# Designing a minibinder against a bacterial response regulatory domain

The target was a bacterial response regulatory domain-containing protein, or possibly one domain of it.

Target sequence: MPGERAMQTVLVIDDDLFVLSLVTDILQSAGFQVRTVQSPESAFQEELGTISAILCDYNMPSMNGADVLIAMRELKECNAPFIFLTGHEQLDDLIPVAIRYGAELLPKPIHPVELIRLLMKQLANVAA

Starting binder sequence: MEEYLKVYKAMMKKLDAEFLKVQEKDDRYLFVFRRPDGKKVGFINKKDLPPEDYGYAENAEPYLN

Predicted starting complex, target first:
Amino acid sequence: MPGERAMQTVLVIDDDLFVLSLVTDILQSAGFQVRTVQSPESAFQEELGTISAILCDYNMPSMNGADVLIAMRELKECNAPFIFLTGHEQLDDLIPVAIRYGAELLPKPIHPVELIRLLMKQLANVAA
Amino acid sequence: MEEYLKVYKAMMKKLDAEFLKVQEKDDRYLFVFRRPDGKKVGFINKKDLPPEDYGYAENAEPYLN
């Protein structure tokens, strides 16, 4: 399990450096490699073929998380598991987008146990 | 309580966040920290759960009262 996670890199997209640092510690403690970016533009510059999963905040200044998901699927042809970090008030609006473009929703507050469990589930599904 | 605070202080020290207080309400603890930019953040933990099984609140204000 730890060795398998060490081959798994999670891209975390959030404009708040404090949140990026906290989530990095959570994911690294669970054995993942982590790449962080503060903007969608920086996320699109990443070597997406080396990314095993994407964790993306919804509320960002220039482009929201839904726009990032759509661009990843349609423009970058990236099919990595995609998880939204979102407030409860956004969940209903995001469900259709998540179904259409293939993403999961993780409501805030951030619960590390839930985050890791969802991430592991999504990564196991890709192994098919 | 002391075990929880020790863990969260260690996490927040790495991020330069200052411990402010712990608030007990119903079946939960809220551990409040202040970020360098002044925002209040918190760790929400049910009393019967281990320290690592928390909720992280990016904005602690809704939980303070």
């Amino acid at each position: 399990m730890p060795g398998e996670r060490a081959m798994q890199t999670v891209l975390v997209i959030d404009d708040d450096l404090f949140v990026l640092s906290l989530v990095t510690d959570i994911l690294q403690s669970a054995g993942f490699q982590v790449r962080t970016v503060q903007s969608p533009e920086s996320a699109f510059q990443e070597e997406l073929g080396t990314i095993s999963a994407i964790l993306c905040d919804y509320n960002m200044p220039s482009m929201n998380g839904a726009d990032v998901l759509i661009a990843m699927r349609e423009l970058k042809e990236c099919n990595a598991p995609f998880i939204f970090l979102t407030g409860h008030e956004q969940l209903d609006d995001l469900i259709p987008v998540a179904i259409r473009y293939g993403a999961e929703l993780l409501p805030k507050p951030i619960h590390p146990v839930e985050l890791i469990r969802l991430l592991m589930k999504q990564l196991a599904n890709v192994a098919a | 309580m002391e075990e929880y605070l020790k863990v969260y202080k260690a996490m927040m020290k790495k991020l330069d966040a200052e411990f402010l207080k712990v608030q007990e309400k119903d079946d939960r603890y809220l551990f409040v920290f202040r970020r360098p930019d002044g925002k209040k953040v918190g760790f929400i933990n049910k009393k019967d759960l281990p320290p690592e099984d928390y909720g992280y609140a990016e904005n602690a204000e809704p939980y303070l009262n």

Binding was never measured; all structures and outcomes described here were computed predictions.

## The binder's first helix

The first design carried L15R, in the binder's first helix, and was predicted to improve binding. The leucine had rested against target F18 and L22. Arginine kept those contacts, reached target S21, hydrogen-bonded to its side chain and backbone, and formed a salt bridge with target D25. Arginine has a hydrocarbon stem and a charged tip, which probably suited this spot, where a hydrophobic patch meets polar residues. The L15R design became the parent sequence.

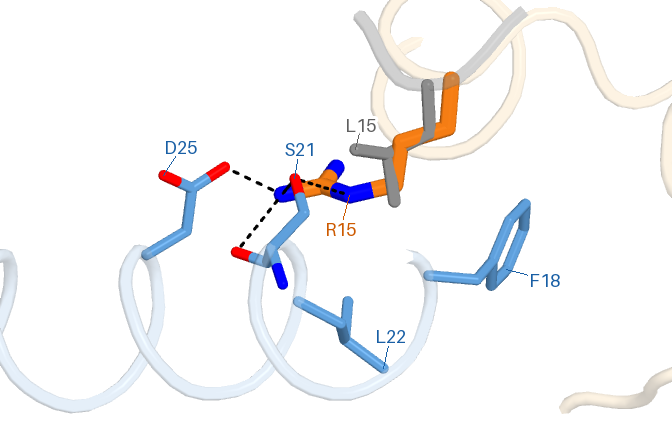
L15R with target F18, S21, L22 and D25, showing the old side chain in gray, the new one in orange and target residues in blue. Dashes in these pictures mark polar contacts in a single prediction; some don't hold up in repeat predictions, and the text doesn't count them.

R15K, at the same position, underperformed the parent sequence in silico. Lysine still touched target F18, S21 and L22, and kept the hydrogen bond to the S21 side chain and the salt bridge with D25. Binder I44 even gained a contact with target P109. The hydrogen bond to the S21 backbone was missing, however, suggesting that lysine's amine could not serve as many partners as arginine's broad guanidinium group.

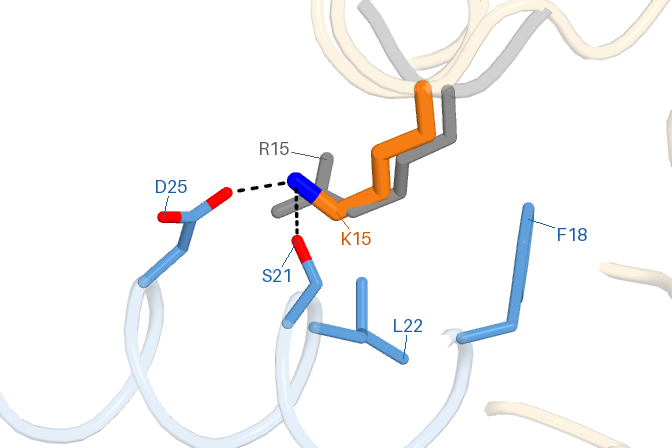
R15K beside target F18, S21, L22 and D25.

R15G was predicted to be strongly deleterious. The binder could no longer be placed reliably on the target, so there were no new contacts to interpret. Glycine removed the side chain that had spanned target F18, S21, L22 and D25, and it also tends to destabilize helices. Either effect could have contributed, and R15 was retained.

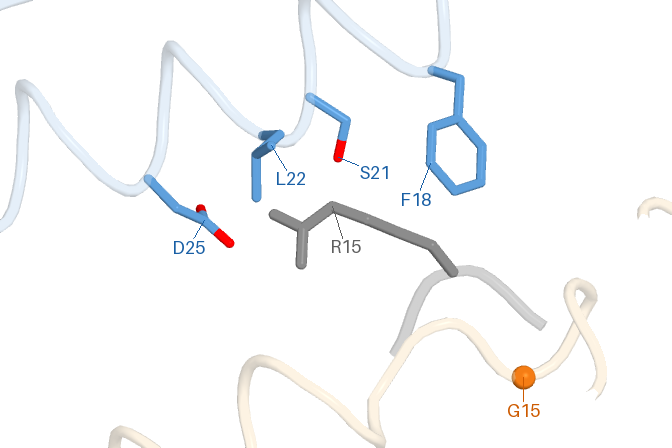
R15G laid onto the parent's pose, with target F18, S21, L22 and D25.

## The fourth strand and its flanking loops

With E58P, in the loop after the binder's fourth strand, predicted affinity decreased sharply. The glutamate had lain against target V19 and K108 and formed a salt bridge with K108, although it also sat near the like charges of target D14 and D57. Proline made no lasting contact, and the binder adopted a different pose. Any relief from repulsion was apparently outweighed by the lost contacts or by proline's restriction of the backbone.

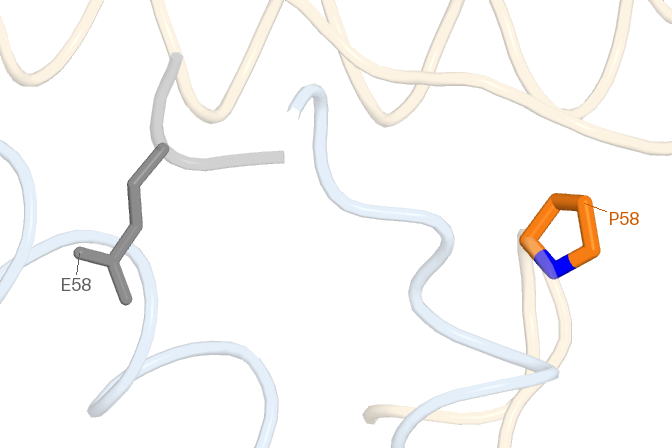
E58P with the parent laid onto the variant's pose and no target residue near enough to draw.

G55L, within the fourth strand, was predicted to be beneficial. Glycine had only grazed target P109, I110 and H111, whereas leucine settled against H111. Binder D53 also gained a hydrogen bond to that histidine, while the backbone of binder Y54 lost one to it. Leucine probably helped by covering the histidine with a nonpolar side chain, and it may have steadied the strand as well. The change was carried forward, so the parent sequence now contained L15R and G55L.

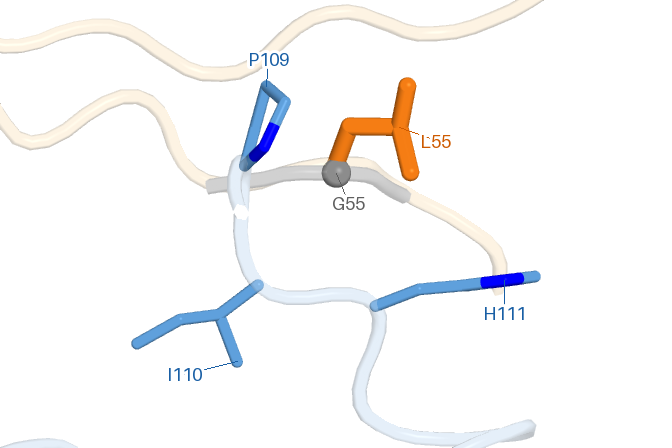
G55L alongside target P109, I110 and H111.

Y54F, in the loop before that strand, was far inferior to the new parent sequence by the score. Tyrosine had leaned on target P112, a common pairing of aromatic ring and proline. Phenylalanine held no consistent contact, and the binder sat differently on the target. Only a hydroxyl group had been removed, and the parent's contacts did not explain why it mattered so much.

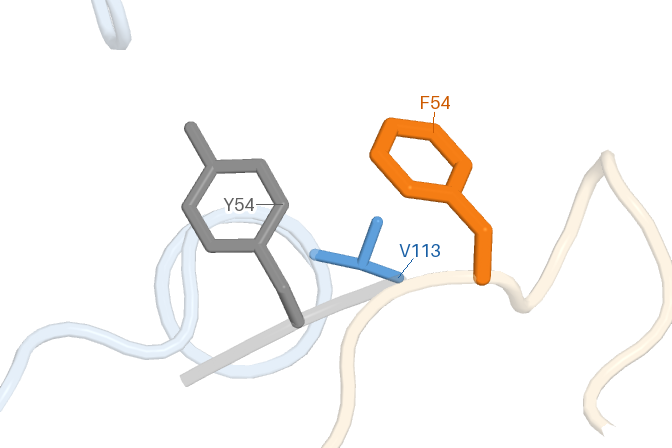
Y54F near target V113, with the parent laid onto the variant's pose.

E58Y was predicted to impair binding severely. The glutamate's contacts with target V19 and K108 disappeared, and the tyrosine met target A30, V113 and I116 in a different binding arrangement. Since proline and tyrosine both fared poorly here, the simplest inference was that the acidic side chain, paired with target K108, helped to set the binder's orientation.

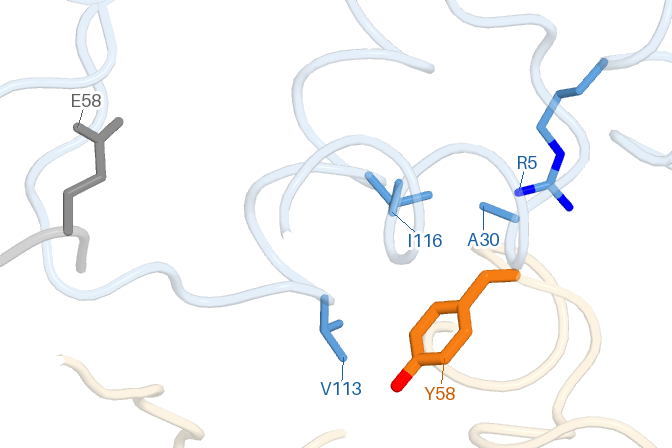
E58Y with target R5, A30, V113 and I116, the parent being overlaid on the variant's pose.

L55A greatly underperformed the parent sequence in silico. Alanine did not maintain leucine's contact with target H111, and the binder moved to another pose. Both small residues seen at this position, glycine and alanine, ranked below leucine. This suggested that leucine's size and reach mattered, beyond any benefit of replacing a flexible glycine.

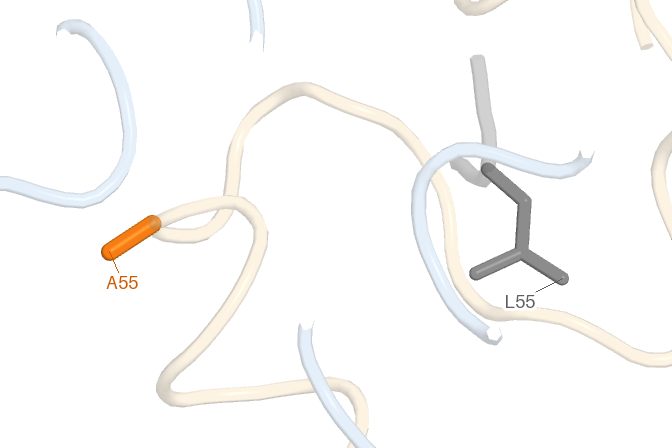
L55A with the parent overlaid on the variant's pose and no target residue within drawing range.

## Positions around target D16, F18 and the H111 region

K39R, in the binder's third strand, was predicted to be neutral. Lysine had made no persistent contact with the target, while arginine formed a salt bridge with target D16. That aspartate was already paired with binder R35, so another positive partner may have had little to add. The change was not kept.

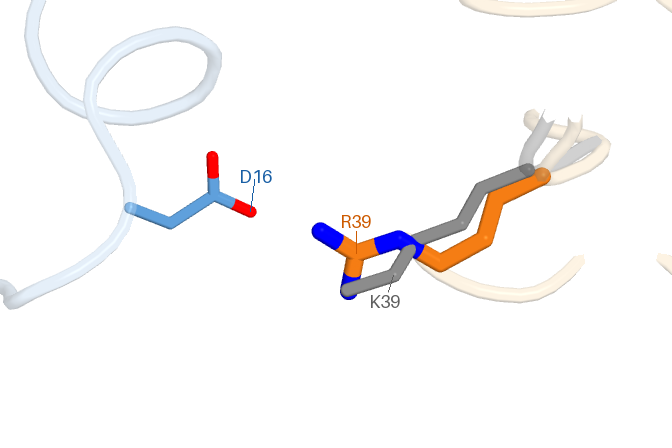
K39R and target D16.

Y54D caused a large decrease in predicted affinity. No dependable placement of the binder emerged. The aromatic ring that had met target P112 was replaced by a short, charged group poorly suited to covering a proline. Taken with Y54F, the result pointed to a need for tyrosine in particular, since an aromatic ring alone had not sufficed.

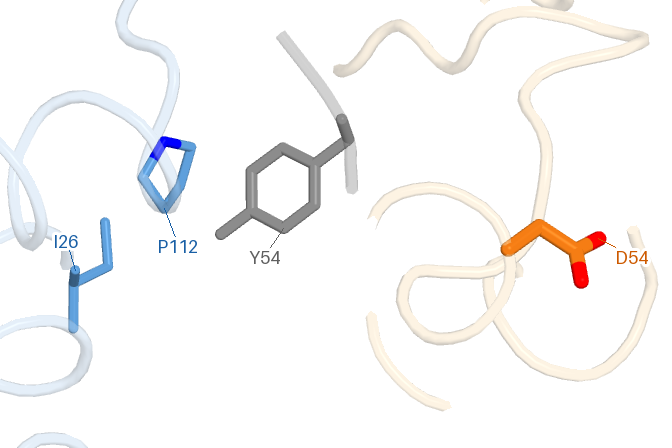
Y54D laid onto the parent's pose, with target I26 and P112.

A17L, in the loop after the first helix, was predicted to be highly deleterious. Alanine and leucine both touched target F18, but the surrounding contacts changed: binder M12 lost its hold on F18, and binder P36 came against the ring. The larger side chain may have crowded a site that already fitted well, although this exchange did not clearly account for so large an effect.

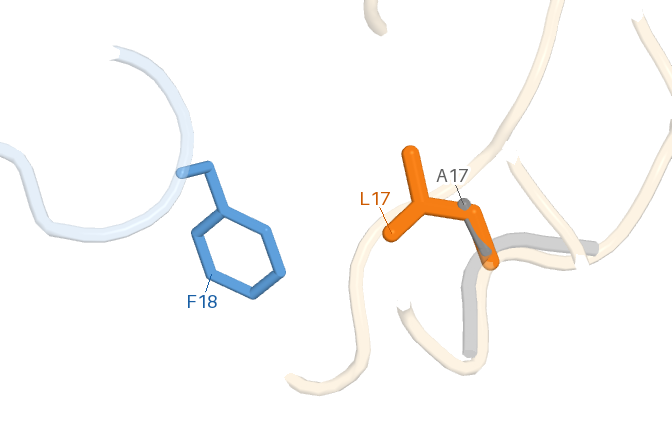
A17L next to target F18.

R35V, in the second strand, was greatly inferior by the score. Arginine had formed a salt bridge with target D16 while lying against target F18, and with valine the binder's position became uncertain. Valine generally suits strands, but it has neither the charge nor the length of arginine, which probably left it unable to fill that double role.

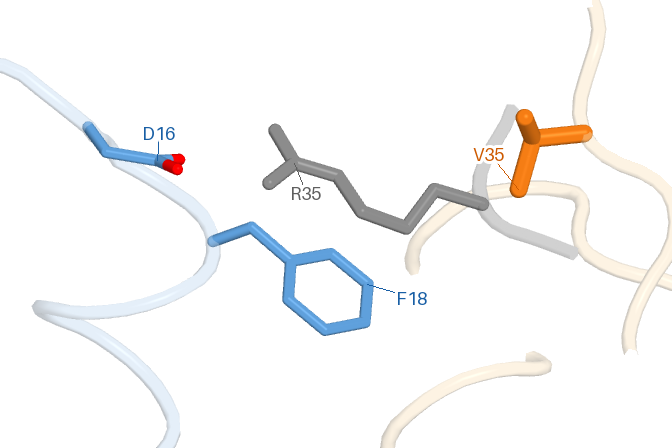
R35V laid onto the parent's pose, with target D16 and F18.

P36I, in the adjoining loop, left predicted affinity essentially unchanged. Proline had only brushed target F18, and isoleucine found no stable contact. The position seemed to contribute little to the interface with either residue, and the parent sequence kept its proline.

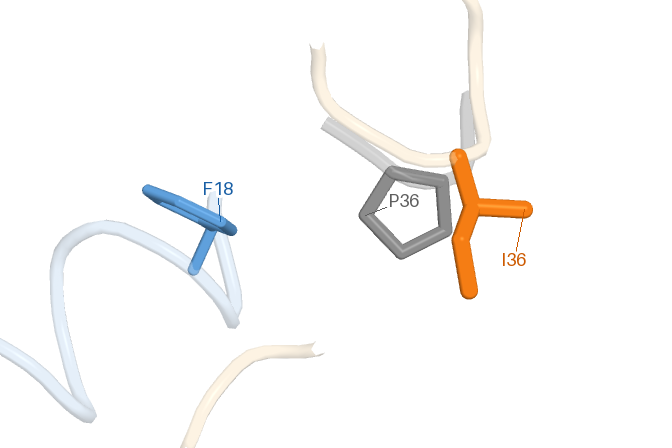
P36I shown with target F18.

R35K was predicted to impair binding greatly. Lysine preserved the positive charge and the contact with target F18, but the salt bridge with target D16 was lost and the binder shifted. Charge alone therefore seemed insufficient. Arginine's longer reach and flat guanidinium group may have been needed to engage the aspartate and the aromatic ring together.

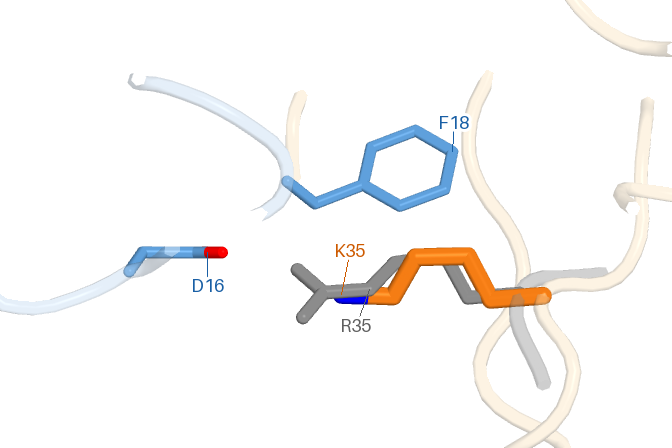
R35K with target D16 and F18.

D53R, in the loop before the fourth strand, was inferior to the parent sequence by the score. Arginine stayed in contact with target V113 but lacked the hydrogen bond that aspartate had made to target H111. Aspartate can accept a hydrogen bond from histidine, whereas the arginine side chain is a donor, so the loss of that pairing was a plausible cause.

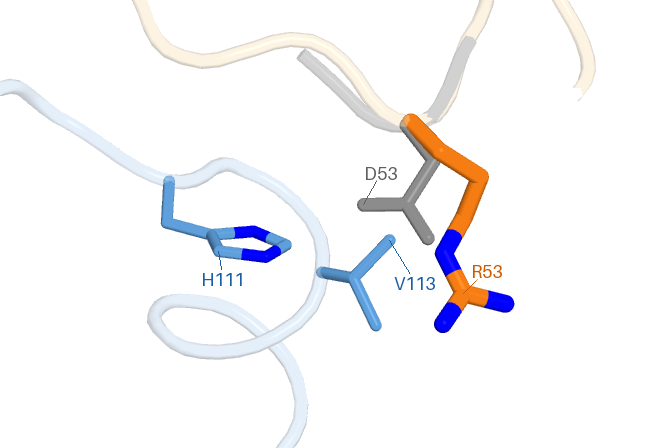
D53R beside target H111 and V113.

R35M underperformed in silico by a wide margin. Methionine touched target F18 but could not form a salt bridge with target D16, which paired with binder K39 instead. Binder P36 and D37 came into contact with F18, while binder M12, R15 and A17 all lost it. The substitute salt bridge did not rescue the design. Together with the valine and lysine results, this suggested that R35 helped to hold the surrounding binder residues in place around target F18.

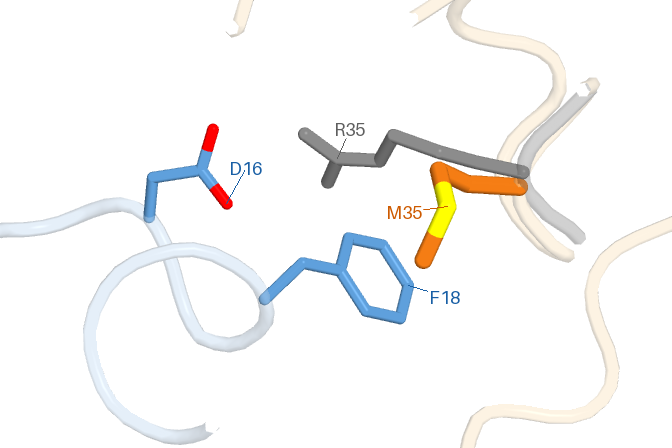
R35M near target D16 and F18.

## The interface as a whole

The best design carried L15R and G55L, and it was far superior to the starting sequence by the score. Its interface was predicted with confidence.

Final binder sequence: MEEYLKVYKAMMKKRDAEFLKVQEKDDRYLFVFRRPDGKKVGFINKKDLPPEDYLYAENAEPYLN

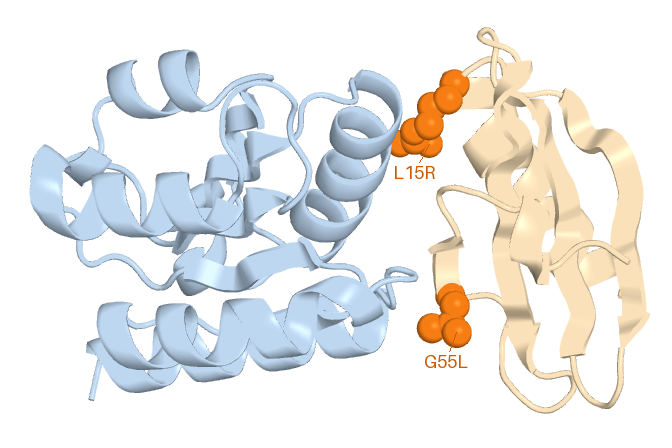
The final complex, with the target in pale blue, the binder in pale orange and the side chains introduced by L15R and G55L as orange spheres.

Around target F18, the predictions favored arginine at binder positions 15 and 35, where it combined nonpolar contact with polar bonds. R15 reached target S21 and D25, and R35 reached target D16. Binder M12 and a small residue at position 17 completed the surroundings of F18, and binder K14 also paired with target D25, although M12 and K14 were never varied.

Along target K108 to V113, the predictions favored an aspartate at binder position 53 to hydrogen-bond with H111, a tyrosine at 54 against P112, a leucine at 55 against H111, and a glutamate at 58 to pair with K108. Binder Y56, also never varied, touched target L22 and I110 and made a backbone hydrogen bond with I110.

The predictions argued against shrinking binder positions 15 or 55, enlarging 17 to leucine, or giving up R35, Y54 or the acidic residues at 53 and 58. Even the conservative changes R15K, R35K and Y54F were predicted to be deleterious, and an added salt bridge from position 39 brought no clear gain. Predicted affinity increased where a longer side chain extended the interface at positions 15 and 55 while leaving the neighboring contacts largely in place.